Side-chain swaps in a minibinder for an ArsR family regulator

The target, an ArsR family DNA-binding transcriptional regulator from Erysipelotrichales: MQMSFPHIHGHQDDEILDHIANIDDFQIVAKRFDLLSDTTRLKIFWILCHREKCVLELSKMMQITSAAISHHLKALKEAGLILARREKKEVYYQVAESKETKFLHDMIEDLLNIACPGETEQ

The starting binder, an 84-residue helical miniprotein: NNLSEEDLRIQEKVVELLQSKLSEVVEYFKEEGMSEEFVEATKAIGNFFIQKAKEAKSKEEIFYYALGFAAGMLAMLQKARKLQ

The site is mostly helical. It joins the target's Asp25 to Leu42 stretch with its Lys99 to Ala115 stretch and the residues around Ala79, mixing hydrophobic and charged side chains. All structures and effects on binding here are computed predictions, not measurements. Each mutant is made from the running best, initially the starting binder, and compared with it.

1. True or false: tyrosine in place of Val25, with arginine in place of Leu74, strengthens predicted binding? False; it gets far weaker. Val25 in helix 1 lies against target Phe103, and Leu74 in helix 3 against target Glu100 and Leu104. The mutant cannot be placed on the target with confidence. Added bulk or a buried charge could be responsible, but the swaps are not separated.

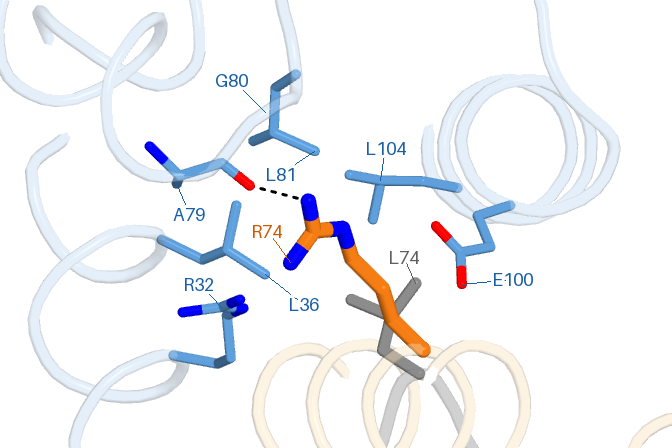
Arginine in place of Leu74 near target Arg32, Leu81, Glu100 and Leu104, with the old side chain gray, the new one orange and target residues blue. Throughout, dashed lines are the polar contacts of just the one model drawn; the text counts only contacts that most of the models share.

2. Which direction does predicted binding move with proline in place of Arg81? Sharply downward. Arg81, late in helix 3, forms a salt bridge with target Glu100. Proline holds no contact, and binder Val14 also loses target Leu111. The missing charge and proline's tendency to break helices probably both matter.

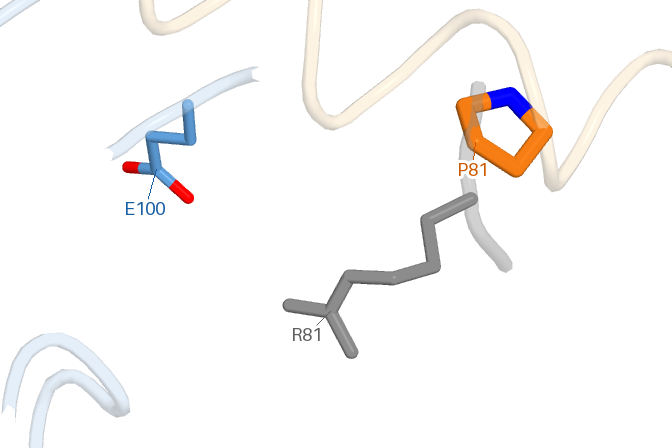
Proline in place of Arg81, with target Glu100.

3. Good or bad for predicted binding: leucine in place of Lys79? Bad. This helix 3 lysine rests against target Asp25 and pairs with its negative charge. Neutral leucine only grazes Asp25, so the lost salt bridge is the likely cost.

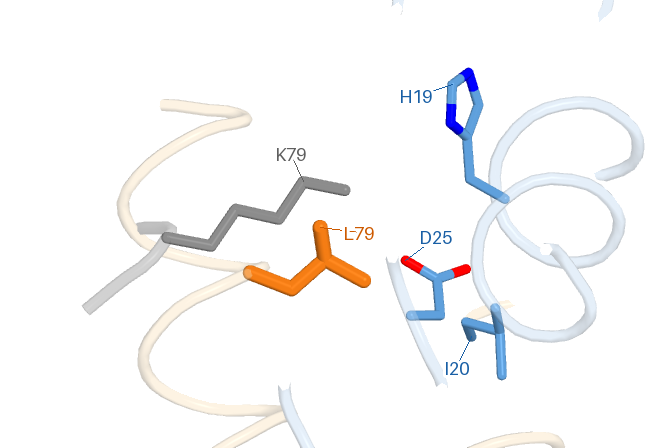
Leucine in place of Lys79, with target His19, Ile20 and Asp25.

4. True or false: isoleucine in place of Leu17 strengthens predicted binding? False; it weakens greatly. From helix 1, leucine reaches target Asp110, Leu111 and Ile114, whereas isoleucine misses Leu111. The two are the same size but branch at different points, which suggests that shape is critical here.

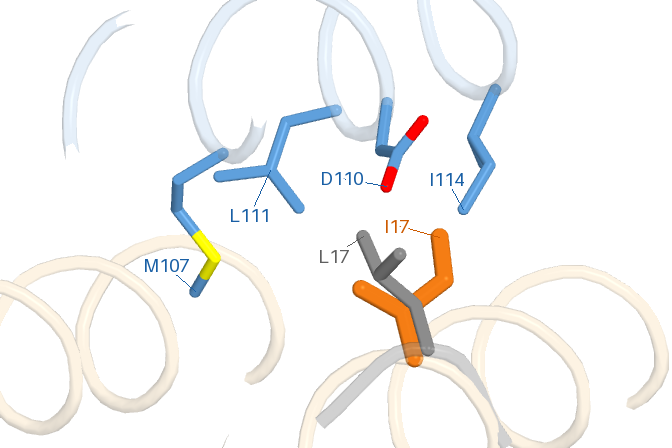
Isoleucine in place of Leu17, with target Met107, Asp110, Leu111 and Ile114.

5. Which way does modelled binding move with lysine in place of Glu16 and phenylalanine in place of Tyr64? Nowhere; it stays about flat, and neither swap is kept. Position 16 in helix 1 has no lasting target contact with either charge. At position 64 in helix 3, both rings meet target Phe33, so that contact does not seem to need the hydroxyl.

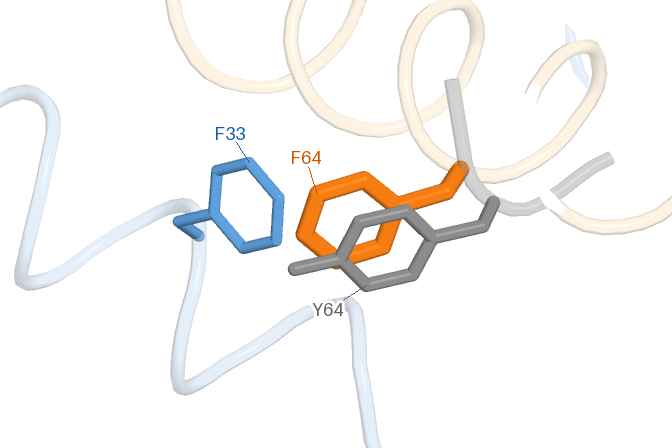
Phenylalanine in place of Tyr64, with target Phe33.

6. Good or bad for computed binding: aspartate in place of Glu40 and glutamine in place of Ile45? Bad. Both sit in helix 2. Neither acid holds a target contact, while position 45 goes from brushing target Ile20 to brushing target Val29. A polar amide may suit these hydrophobic neighbours poorly, but such light contacts explain little.

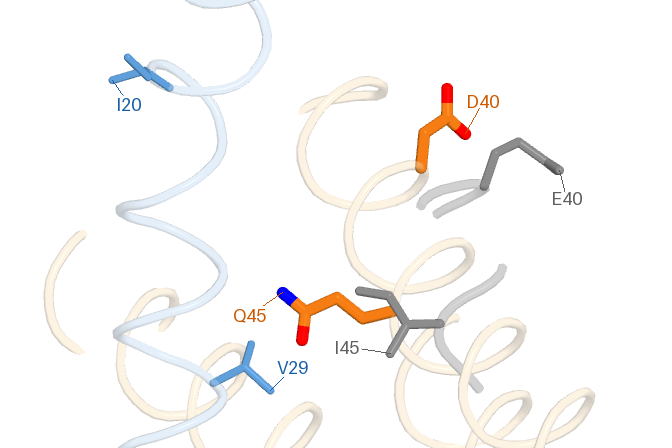
Glutamine in place of Ile45 and aspartate in place of Glu40, with target Ile20 and Val29.

7. True or false: methionine in place of Ile10, with leucine in place of Lys79, improves predicted binding? False; it gets weaker. In helix 1, methionine settles against target Ile114 and Ala115, where isoleucine only skims Ile114. However, Leu79 gives up the bridge to target Asp25 for a faint touch on Ile28, and binder Gln78 loses target Glu100. The extra packing apparently cannot offset a swap that also hurts alone.

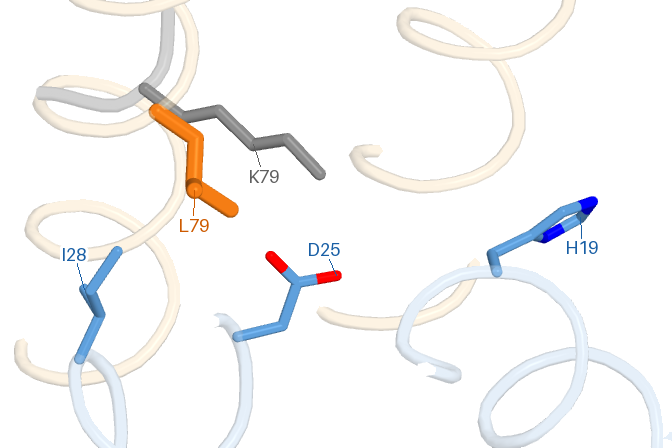
Leucine in place of Lys79, with target His19, Asp25 and Ile28.

8. Which direction does predicted binding move with lysines in place of Leu8 and Ser20? Upward, and this mutant becomes the running best. Neither helix 1 position engages the target consistently before or after, so contacts do not explain the gain. Lysine generally suits an exposed helix surface, but neither swap can be credited individually.

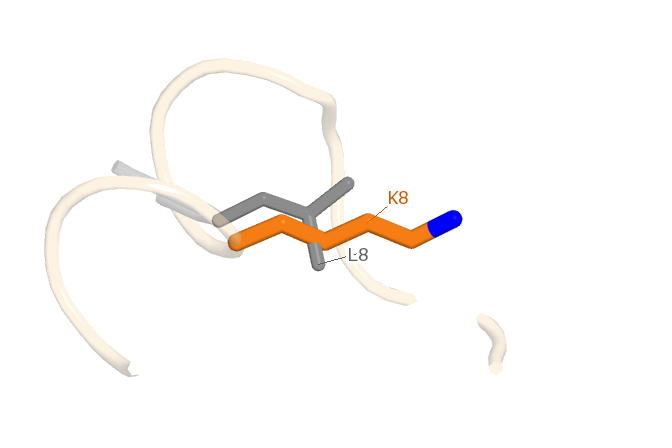
Lysine in place of Leu8, with no target residue near enough to draw.

9. Good or bad for modelled binding: isoleucine in place of Tyr64? Bad. Tyrosine lies against target Phe33, while isoleucine keeps no regular contact. The shorter, branched side chain probably lacks the reach.

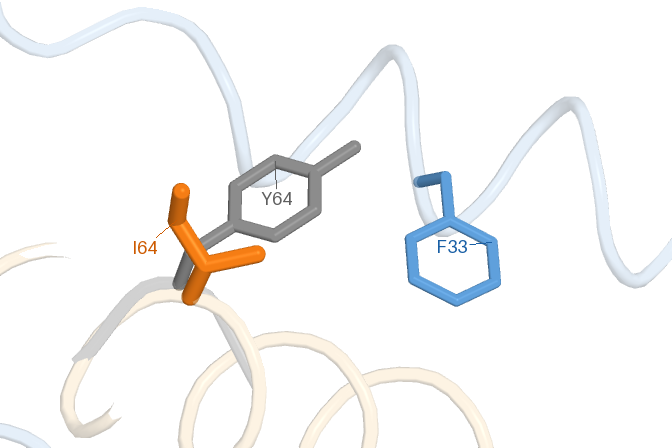
Isoleucine in place of Tyr64, with target Phe33.

10. True or false: tyrosines in place of Phe63 and Lys79 strengthen predicted binding? False; it gets much weaker. Phe63 in helix 3 covers target Leu111 and Ala115, but Tyr63 keeps only Leu111. Tyr79 loses the salt bridge to target Asp25. Binder Val14, Lys21 and Tyr64 also lose target Leu111, Phe103 and Phe33, respectively. A hydroxyl on a hydrophobic patch may compound the lost charge, though the swap at 63 is never tested alone.

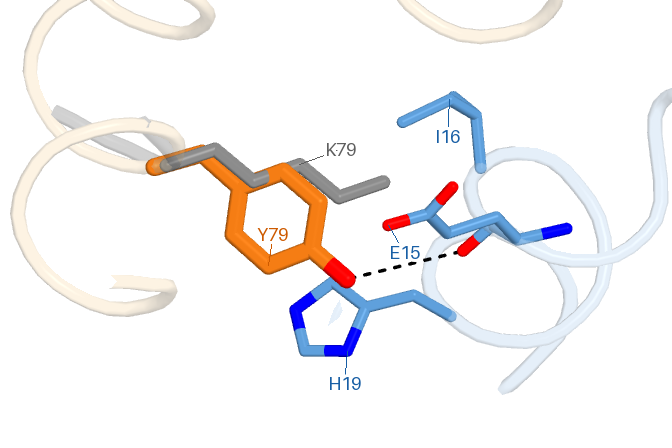
Tyrosine in place of Lys79, with target Glu15, Ile16 and His19 and the old binder overlaid on the new pose.

11. Which way does computed binding move with isoleucine in place of Leu67? Upward, making this the running best. From helix 3, leucine contacts target Leu36, while isoleucine contacts both Leu36 and Phe33. Branching closer to the backbone seems to fit this hydrophobic patch better.

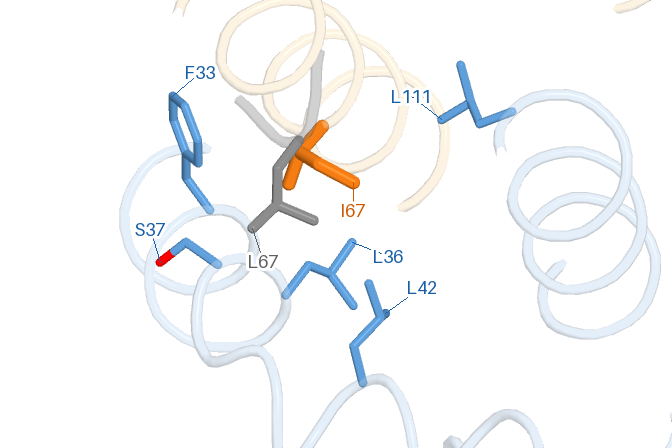
Isoleucine in place of Leu67, with target Phe33, Leu36, Ser37, Leu42 and Leu111.

12. Good or bad for predicted binding: glutamine in place of Lys13? Neither, and lysine stays. Both side chains lean from helix 1 onto target Ile114, suggesting that their carbon stems matter more than charge.

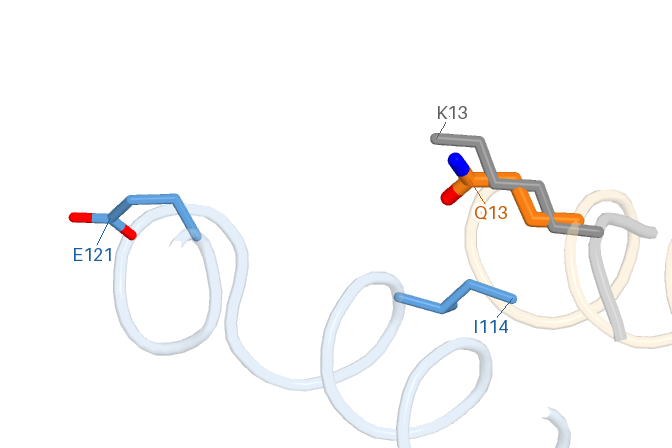
Glutamine in place of Lys13, with target Ile114 and Glu121.

13. True or false: threonine in place of Val14 strengthens modelled binding? False; it falls steeply. Valine in helix 1 nestles against target Leu111 and Ile114, which threonine hardly reaches. Binder Phe49 also loses target Phe33, and binder Ala75 loses target Ile28. The two side chains have similar shapes, so the likely problem is a hydroxyl replacing a methyl in hydrophobic surroundings.

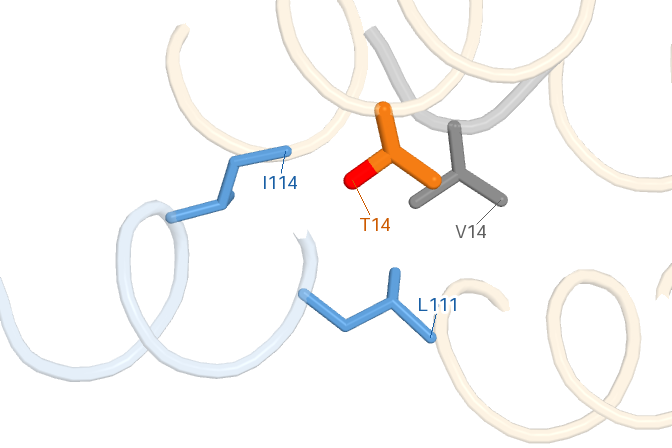
Threonine in place of Val14, with target Leu111 and Ile114.

14. Which direction does predicted binding move with threonine in place of Ser4 and phenylalanine in place of Tyr64? Downward. Position 4, in a loop, has no stable target contact either way, and Phe64 still meets target Phe33. Binder Glu37 even gains target His19, and binder Phe48 gains target Phe5 and Pro6, so the contacts leave the decline unexplained. The earlier neutral result with Phe64 hints at Thr4, but the background differs.

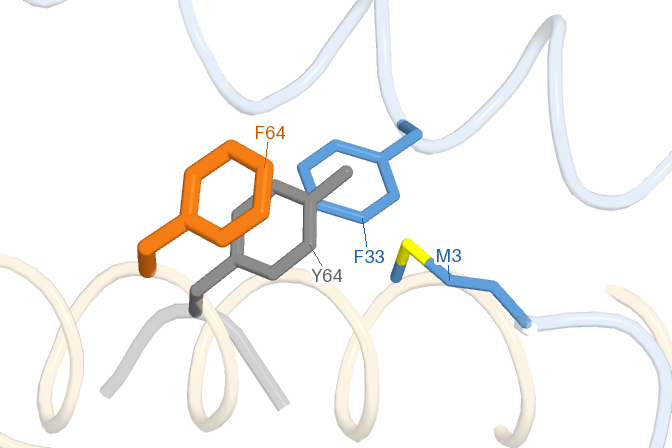
Phenylalanine in place of Tyr64, with target Met3 and Phe33.

15. Good or bad for computed binding: valine in place of Leu74? Good, and this mutant is now the running best. Going into this swap, leucine touches target Arg32, Leu81 and Glu100. Valine touches Glu100 and Leu104, as leucine does in the starting binder. A smaller hydrophobic side chain may let helix 3 seat more comfortably.

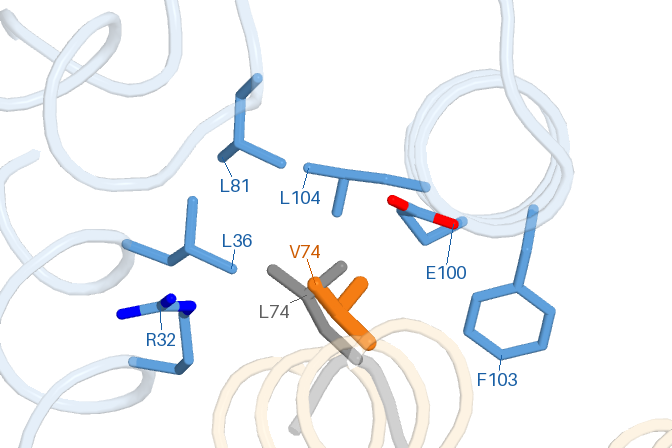
Valine in place of Leu74, with target Arg32, Leu81, Glu100 and Leu104.

16. True or false: leucine in place of Phe48 improves predicted binding? False; it is essentially unchanged, and phenylalanine stays. This helix 2 ring touches target Pro6 and Ile8 in the starting binder but has no persistent contact in the running best. Leucine has none either, so there seems to be little to lose.

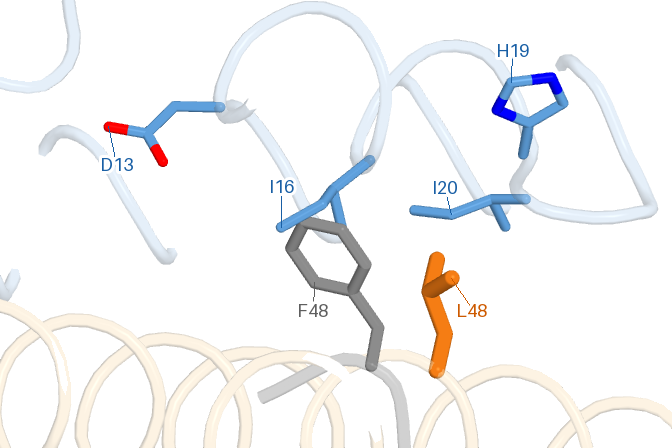
Leucine in place of Phe48, with target Asp13, Ile16, His19 and Ile20.

17. Which way does modelled binding move with lysine in place of Tyr64? Nowhere much, and tyrosine is retained. Lysine keeps the contact with target Phe33, presumably through its long carbon chain. Since phenylalanine also keeps it and isoleucine does not, reach appears more important than an aromatic ring.

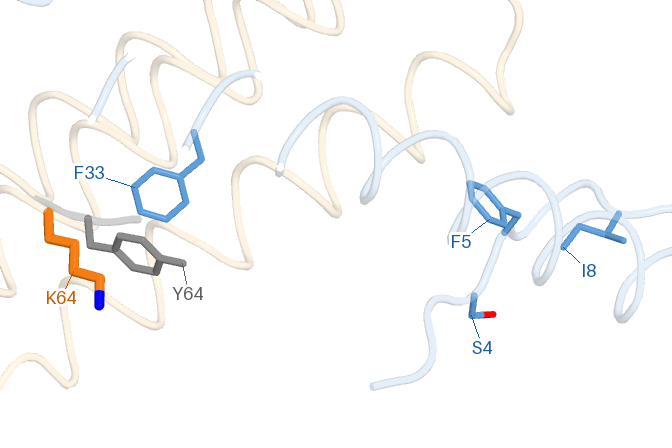
Lysine in place of Tyr64, with target Ser4, Phe5, Ile8 and Phe33.

18. Good or bad for predicted binding: tryptophan in place of Val25? Very bad. Tryptophan keeps target Phe103 and adds Lys99. Binder Ala70 and Val74 also gain Phe103, and Val74 gains target Arg32. However, binder Lys21 loses Phe103, and binder Ile45 and Phe49 lose target Val29. The large ring seems to shift the interface, consistent with the earlier mutant carrying tyrosine here.

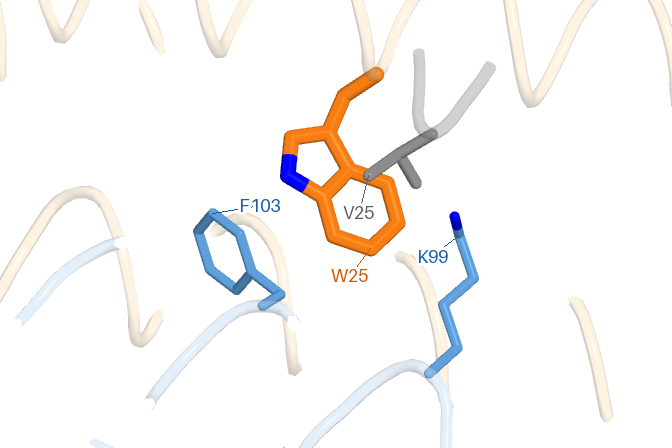
Tryptophan in place of Val25, with target Lys99 and Phe103.

The best design overall is mutant 15, with lysines in place of Leu8 and Ser20, isoleucine in place of Leu67 and valine in place of Leu74. Its interface is modelled with confidence, and it is predicted to bind far better than the starting binder.

Its sequence: NNLSEEDKRIQEKVVELLQKKLSEVVEYFKEEGMSEEFVEATKAIGNFFIQKAKEAKSKEEIFYYAIGFAAGMVAMLQKARKLQ

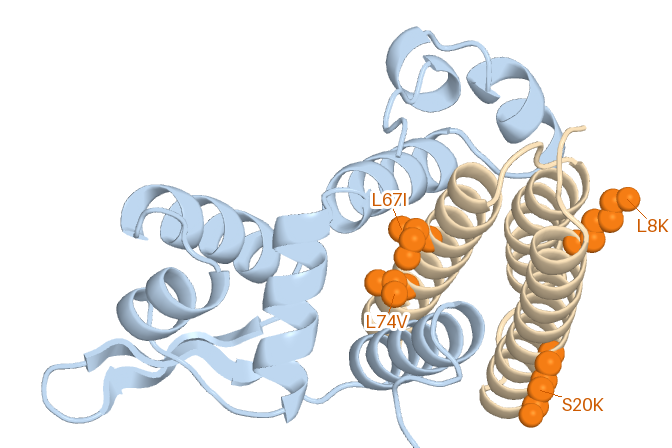
The final complex, with the target pale blue, the binder pale orange and the side chains that differ from the start as orange spheres.

For this target, the predictions favor closely fitted hydrophobic side chains on binder helices 1 and 3. Val14, Leu17 and Phe63 cover the target patch around Leu111, Ile67 meets target Leu36 and Leu42, and compact valines at 25 and 74 face target Phe103 and Leu104, respectively. Position 64 seems to need enough length to reach target Phe33.

They also favor positive side chains at binder positions 79 and 81, opposite target Asp25 and Glu100. Binder Lys21 pairs with target Asp110, and Gln78 hydrogen-bonds to target Arg32 and the backbone of Ala79, though neither binder residue is varied here. Lysines at 8 and 20 help as a pair, while positions 13 and 48 tolerate the swaps tried.

The changes to avoid, by these predictions, are a hydroxyl at 14, isoleucine at 17 or 64, a large ring at 25, loss of the charge at 79 and proline at 81.